# Reading a minibinder interface on a DUF5615 protein

The most distinctive residue of this site is a tryptophan, second from the end of the target, a DUF5615 domain-containing protein from Acidimicrobiia. A 91-residue minibinder faces it with its second and third helices. The structures here are computed models, so every effect on binding is a prediction and not a measurement.

Target sequence: MRWLLDEMLPPATAAELRNLGHDATTVVETGLGGSDDAAVYEAAREHGRVIVTEDFADYAALAAHSQAADEQPATIVFVRKQCHPRGSALGPALARQLHTWAVDNAVPYPGVHWP

Starting binder: PSKQEVIDLAEKLLELAKNAPNEDGTIKRMIRETKRVLRAYKDADDGDKEEVEELMKEVLYSMLFLLRNIPTLSPEQKKIKARVIKFKAQL

The predicted pose of the binder on its target:
Amino acid sequence: MRWLLDEMLPPATAAELRNLGHDATTVVETGLGGSDDAAVYEAAREHGRVIVTEDFADYAALAAHSQAADEQPATIVFVRKQCHPRGSALGPALARQLHTWAVDNAVPYPGVHWP
Amino acid sequence: PSKQEVIDLAEKLLELAKNAPNEDGTIKRMIRETKRVLRAYKDADDGDKEEVEELMKEVLYSMLFLLRNIPTLSPEQKKIKARVIKFKAQL
């Protein structure tokens, strides 16, 4: 799966997703570091990437706006760090959650997901 | 809205959505994911008001996204949609 990880997520998550055979990149690696959520959302739509973020409110509102405008929303996966081990184990644990979800959702519907 | 009111509404929608047209499996997948966020909401520590309010918003949005993927809403589903919109407005 082609991923775009929010800059608040551990870099190890992207590295582990790559080890599992995914095309994973981060907002920082794409040159979007410090960009607003709307710019990240639109880049993901243009390049066919699944966004991974903890920022539900802003991305849910963007997805709802796309649907109200009769446009296909970006695909967004919400994660919660508090559901995972702390410290250096966090990155790999998130990557395994996303990998398991992607196996079950090879062609995910556009919009918001809770893995 | 109260935590239990949101839970009851979500469970009612999830039961009704099982009967919606589902040619590509999208509704079944949305039901599964809505159940996950609903479980997180049920399990949240009520003393953590910020987390409970955030999860309440997640449940309400999940219901709206599910309803938008049902081609023709039944009268009961339309009532649920109206209640979800009203609950969201109270946040």
């Amino acid at each position: 799966m082609r991923w775009l990880l929010d800059e608040m997520l551990p870099p190890a998550t992207a590295a582990e997703l790559r080890n599992l055979g995914h095309d994973a990149t981060t907002v920082v690696e794409t040159g979007l570091g410090g960009s607003d959520d709307a710019a990240v959302y639109e880049a993901a739509r243009e390049h066919g990437r699944v966004i991974v973020t903890e920022d539900f409110a802003d991305y849910a509102a963007l997805a709802a706006h796309s649907q109200a405008a009769d446009e296909q929303p970006a695909t967004i996966v919400f994660v919660r760090k508090q559901c995972h081990p702390r410290g250096s184990a966090l990155g790999p644990a998130l990557a395994r959650q996303l990998h398991t979800w992607a196996v079950d959702n090879a062609v995910p519907y556009p919009g918001v997901h809770w893995p | 809205p109260s935590k239990q009111e949101v839970i009851d509404l979500a469970e009612k929608l999830l039961e009704l959505a099982k009967n919606a047209p589902n040619e590509d499996g999208t509704i079944k997948r949305m039901i599964r994911e809505t159940k996950r966020v609903l479980r997180a909401y049920k399990d949240a520590d009520d003393g953590d008001k910020e987390e409970v309010e955030e999860l309440m918003k997640e449940v309400l949005y999940s219901m709206l996204f599910l309803l938008r993927n049902i081609p023709t809403l039944s009268p009961e589903q339309k009532k649920i949609k109206a209640r979800v919109i009203k609950f969201k407005a109270q946040l």

Helix 2 runs along target Y109, H113 and W114, while helix 3 reaches W114, F56 and the target helix carrying A60 and Q67. Each mutant is built from, and compared with, the parent sequence, meaning the best design so far.

## 1. K57F and E58W

Together, K57F and E58W are predicted to bind worse. On helix 3, F57 rests against target F56, which the lysine only grazes. W58 still touches target F56 and W114 but gives up the glutamate's salt bridge to R80 and hydrogen bond to W114. Binder R36 also loses target P115. Neither change can be blamed alone.

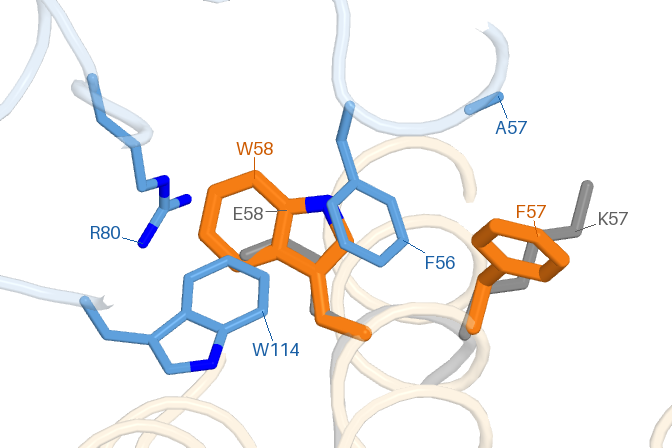
K57F and E58W, with old side chains in gray, new ones in orange, and target F56, R80 and W114 in blue. Throughout, dashed lines are the polar contacts of just the one model drawn; the text follows the consensus of the predictions, so the two can differ.

## 2. M30S

Predicted affinity decreases sharply with M30S. The helix 2 methionine lies against target Y109, whereas the mutant cannot be placed reliably on the target. Serine is probably too short and polar to cover that ring.

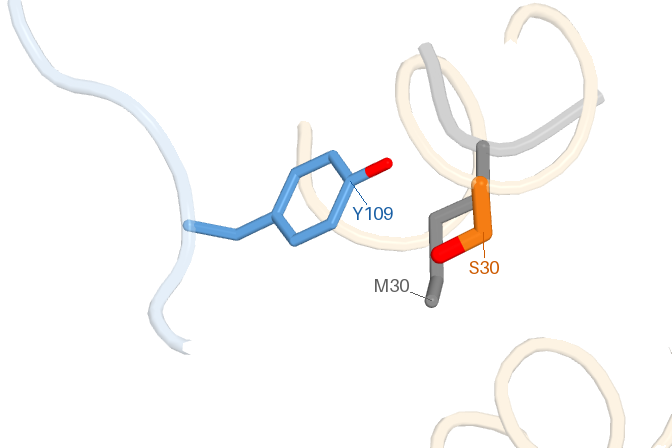
M30S overlaid on the parent pose beside target Y109.

## 3. V37K and Y61M

The V37K and Y61M mutant ranks far lower, and its binding mode is uncertain. In the parent sequence, V37 touches target W114, and Y61 covers target F56 and A60. A charge beside the tryptophan, the loss of an aromatic ring, or both could be responsible.

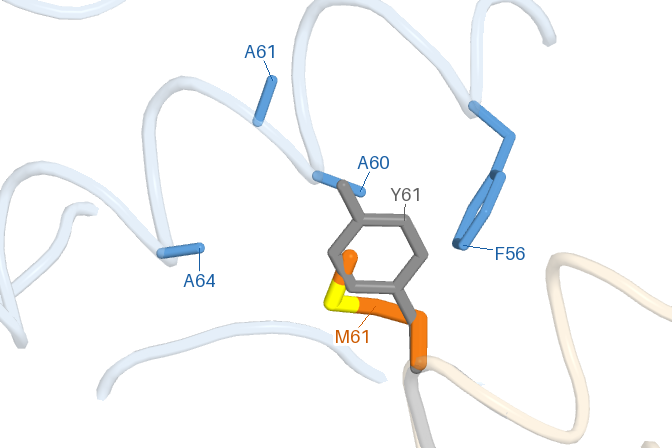
Y61M overlaid on the parent pose near target F56 and A60.

## 4. E58I and R68W

Combining E58I with R68W leaves predicted affinity about the same. I58 trades the polar bonds to target R80 and W114 for nonpolar contact with F78. Farther along helix 3, W68 keeps target Q67 and adds A64. With no net gain, the parent sequence stays.

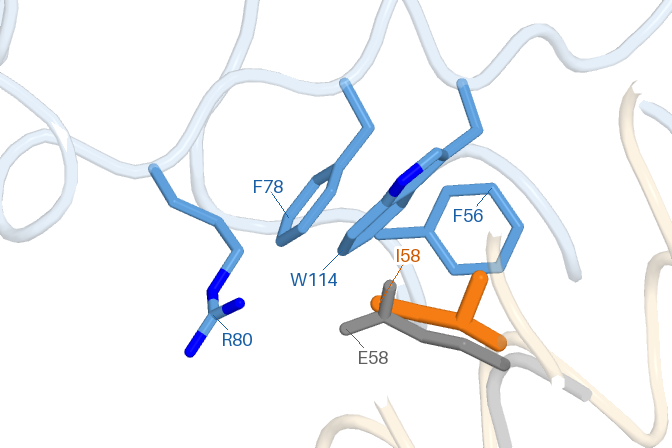
E58I among target F56, F78, R80 and W114.

## 5. E33P

E33P is expected to reduce affinity greatly. The glutamate hydrogen bonds to target W101, Y109, H113 and the W114 backbone. Proline cannot supply that network and probably distorts helix 2 as well; no dependable model of the complex emerges.

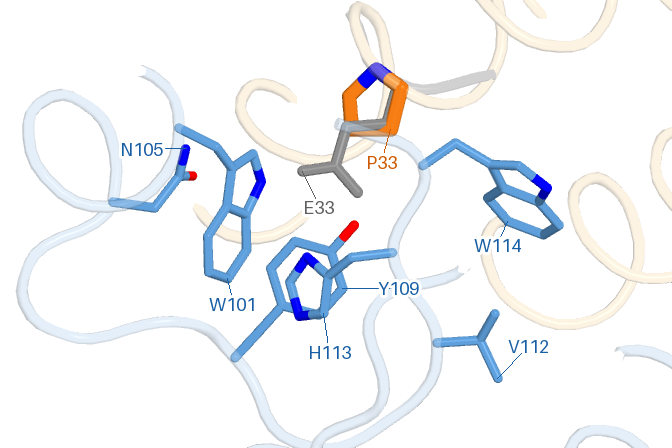
E33P overlaid on the parent pose with target W101, Y109, H113 and W114.

## 6. R29I

R29I underperforms badly in silico, with no well-defined bound position. The helix 2 arginine lies against target Y109. Its long, charged side chain may suit that aromatic ring in a way that short, branched isoleucine does not.

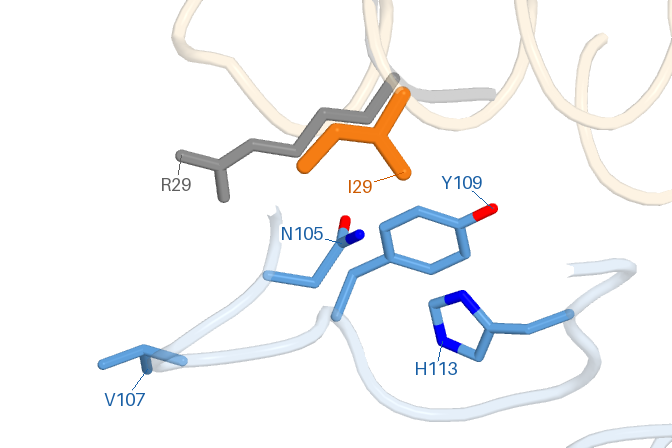
R29I overlaid on the parent pose near target N105 and Y109.

## 7. E58L

With E58L, the binder ranks about the same. Leucine fits against target F56, F78 and W114, while contact with W114 is gained by binder R36 and lost by S62. The salt bridge to target R80 looks dispensable, perhaps because nonpolar contact compensates. The parent sequence keeps E58.

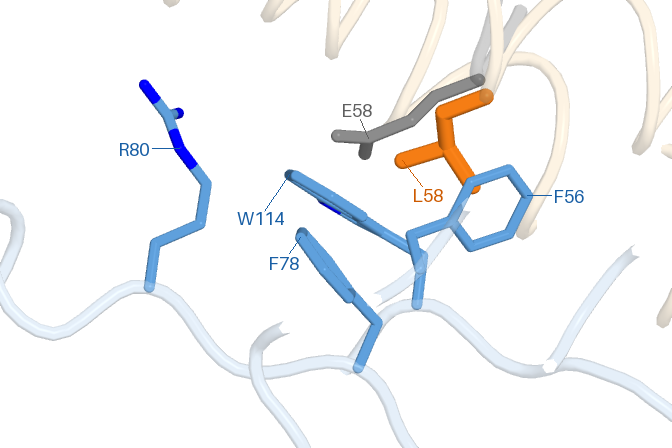
E58L with target F56, F78, R80 and W114.

## 8. R68N

R68N is predicted to bind better and is carried forward. Arginine only leans on target Q67, whereas asparagine also hydrogen bonds to it, and binder E58 gains contact with target F78. Amides can both donate and accept hydrogen bonds, so pairing asparagine with glutamine plausibly helps.

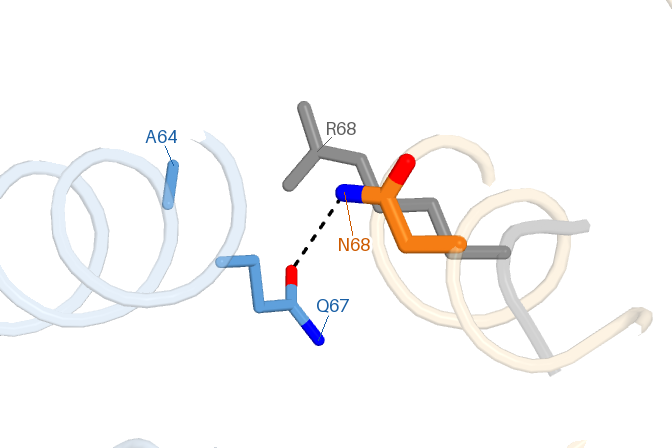
R68N beside target A64 and Q67.

## 9. R36Y and F65I

R36Y plus F65I ranks far below the new parent sequence. Before the changes, R36 hydrogen bonds to the backbone of target W114, and F65 spreads over target A60, A63, A64, Q67 and V112. Tyrosine may miss that bond and isoleucine may cover less surface, but the modeled complex is too uncertain to tell.

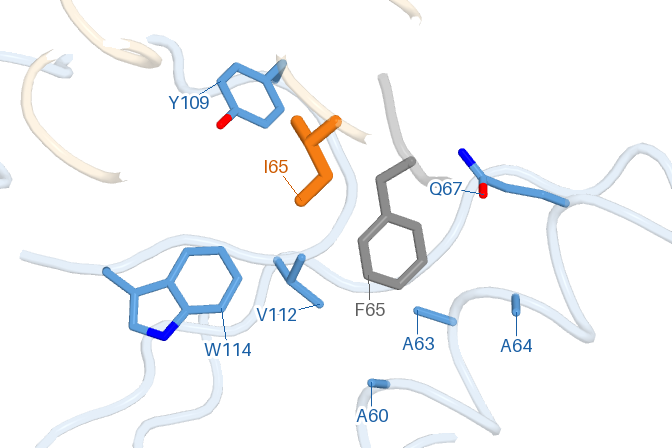
F65I with target A60, A63, A64, Q67 and V112.

## 10. Y61T

Y61T brings a large decrease in predicted affinity, and the mutant has no reliable placement. The binder's tyrosine spans target F56, A60 and A61, a nonpolar patch that threonine is probably too small to cover.

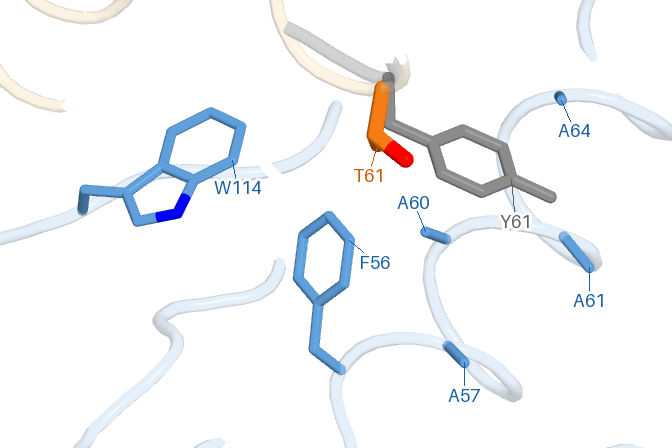
Y61T overlaid on the parent pose against target F56, A60 and A61.

## 11. F65Q

F65Q is predicted to bind much worse, leaving the bound arrangement unresolved. Phenylalanine bridges the target's alanine-rich helix and V112. Flexible, polar glutamine apparently cannot replace that coverage in this parent sequence.

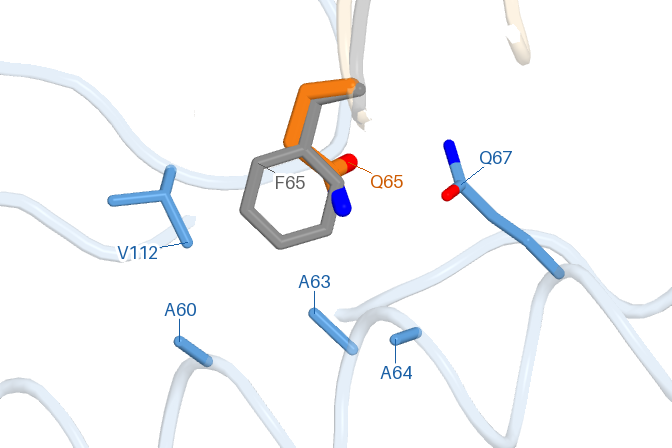
F65Q overlaid on the parent pose with target A63, A64, Q67 and V112.

## 12. E33D and F65Q

E33D with F65Q outperforms the parent sequence in silico, and both changes are kept. The shorter D33 retains the hydrogen bond to target Y109 but drops those to H113 and the W114 backbone. Q65 hydrogen bonds to target Y109 and the V112 backbone. Elsewhere, binder R32 bonds to target N105, binder Y61 reaches target V112 and the A60 backbone, and binder N68 leaves target Q67.

Mutant 11 differs only at position 33, so aspartate is what makes Q65 acceptable, possibly by letting the helices settle differently. Whether E33D would help alone is untested.

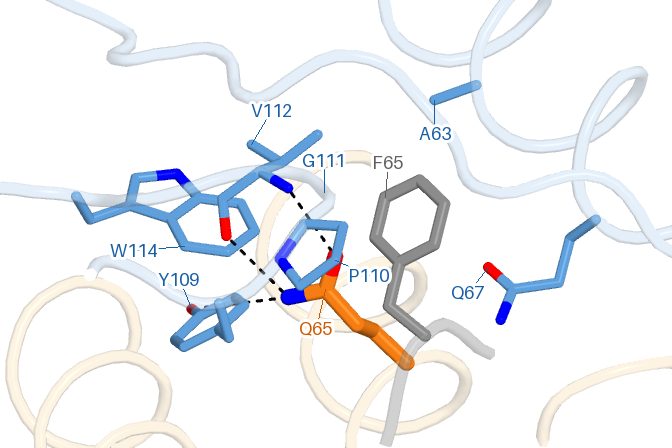
F65Q near target Q67, Y109 and V112.

## 13. S62M

Predicted affinity increases with S62M, which joins the parent sequence. Serine touches only target W114, while methionine extends from helix 3 to F56 and V112 too, probably filling a nonpolar hollow. Binder D33 gains hydrogen bonds to target H113 and the W114 backbone. The gain comes even though E58 loses its salt bridge to target R80 and Q65 its bond to target Y109.

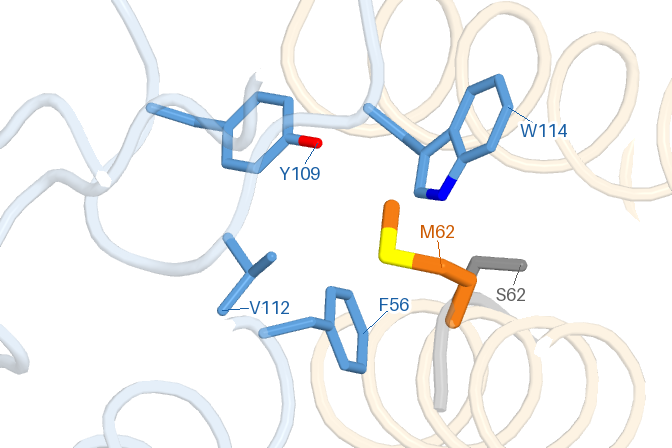
S62M among target F56, V112 and W114.

## 14. E58F

E58F ranks far lower. Phenylalanine touches target F56, F78, V112 and W114 but lacks the glutamate's hydrogen bond to W114. Binder M62 loses target F56, and binder D33 and Y61 lose their bonds to the target backbone. A bulky ring may crowd its neighbors here, which would also fit the setback with tryptophan and the tolerance of leucine and isoleucine.

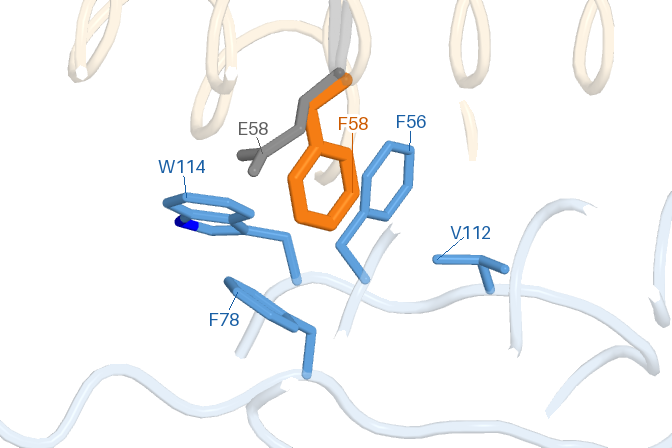
E58F with target F56, F78, V112 and W114.

## 15. R29L and Q65V

Pairing R29L with Q65V is expected to reduce affinity substantially. L29 still meets target Y109, but V65 makes no consistent contact, and binder M62 loses target V112. Valine's side chain cannot reproduce the glutamine's hydrogen bond to the V112 backbone, though removing the arginine may also matter.

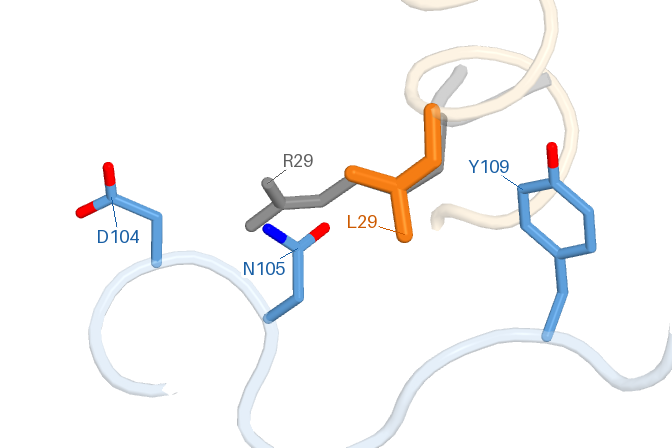
R29L near target D104, N105 and Y109.

## 16. Q65H

Q65H underperforms in silico. Histidine leaves target V112 to touch Y109 and hydrogen bond to the P110 backbone, while binder Y61 loses its bond to target A60. A hydrogen bond elsewhere on this loop seems an inadequate substitute for the one glutamine makes.

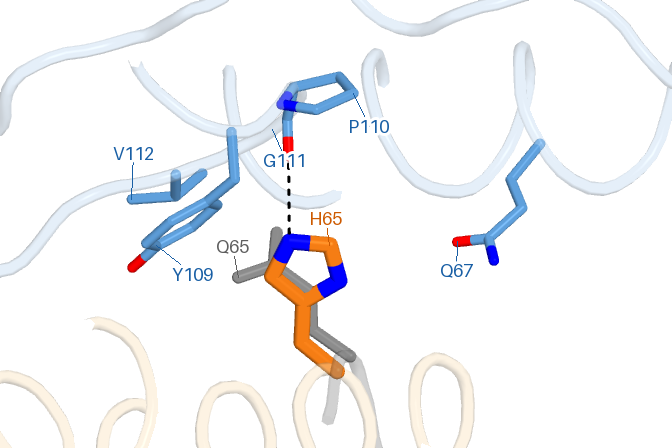
Q65H beside target Y109, P110 and V112.

## 17. R36K and A40L

The R36K and A40L mutant is predicted to bind far worse. K36 hydrogen bonds to the backbone of target W114 but lacks the arginine's contact with P115. A40 sits against W114, whereas L40 only brushes target R80. Binder E58 regains its salt bridge but loses target F78 and its bond to W114, and binder D33 loses target H113. Leucine may be too large here, though the changes are not separated.

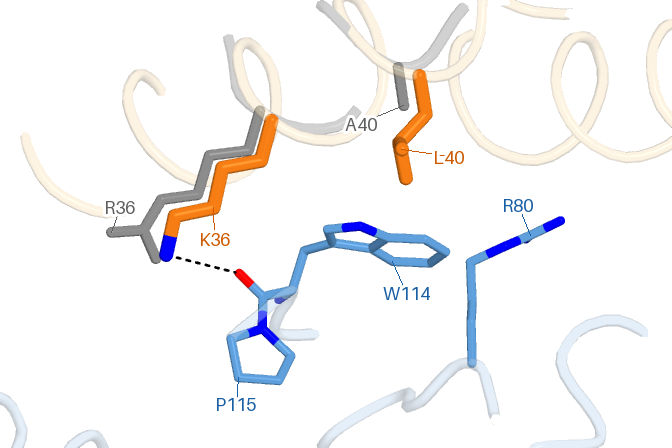
R36K and A40L with target R80, W114 and P115.

## 18. R29H and Q65R

With R29H and Q65R, predicted affinity decreases steeply. H29 stays on target Y109, and R65 keeps the bond to the target's V112 backbone while adding contacts from Y109 to G111. Binder M62, however, loses target V112 and W114. That loss may outweigh the additions, but the contacts do not settle the cause.

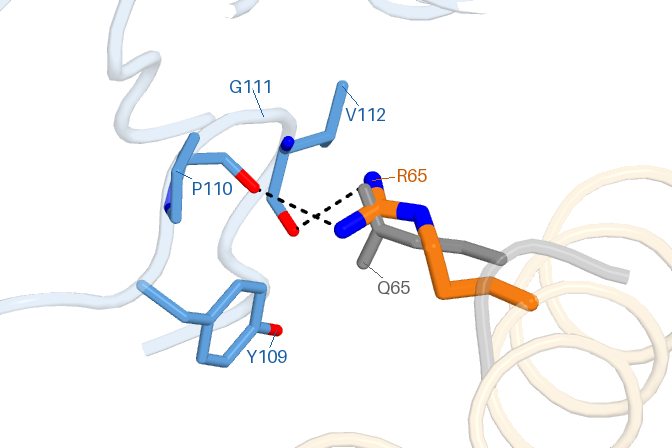
Q65R along target Y109, P110, G111 and V112.

## What this target wants from a binder

The best design is mutant 13, carrying E33D, S62M, F65Q and R68N. It ranks far higher than the starting binder, and its interface is modeled with confidence.

Final binder: PSKQEVIDLAEKLLELAKNAPNEDGTIKRMIRDTKRVLRAYKDADDGDKEEVEELMKEVLYMMLQLLNNIPTLSPEQKKIKARVIKFKAQL

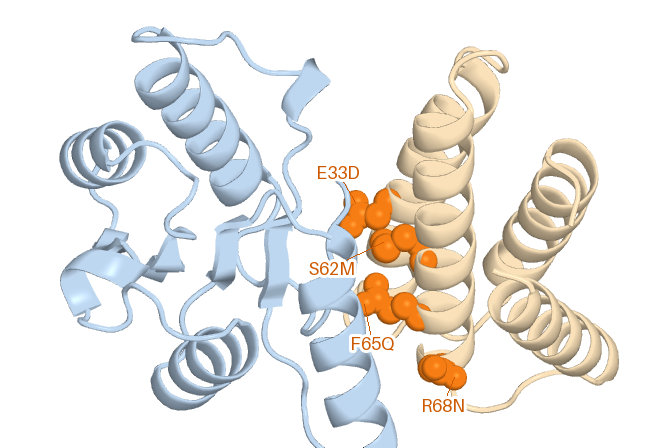
The final complex, with the target in pale blue, the binder in pale orange, and side chains that differ from the start as orange spheres.

On helix 2, the predictions favor long side chains, R29 and M30, against target Y109, and an acid at 33 to hydrogen bond with the target's terminal loop. They also favor keeping R36, V37 and A40 around target W114, although that evidence comes only from double changes.

On helix 3, they favor an aromatic residue at 61 over target F56 and A60, and methionine at 62 between target F56, V112 and W114. Glutamine at 65 suits the target's V112 backbone when paired with D33; alongside E33, phenylalanine ranks far higher. Asparagine is preferred to arginine at 68, though its contact does not persist in the final model. Position 58 takes glutamate or, at least in the starting background, a medium aliphatic side chain.

The predictions argue against proline at 33, aromatic bulk at 58, small polar residues at 30 or 61, and replacing R29. Be wary, too, of changes that gain contacts of their own while pulling M62 off its partners.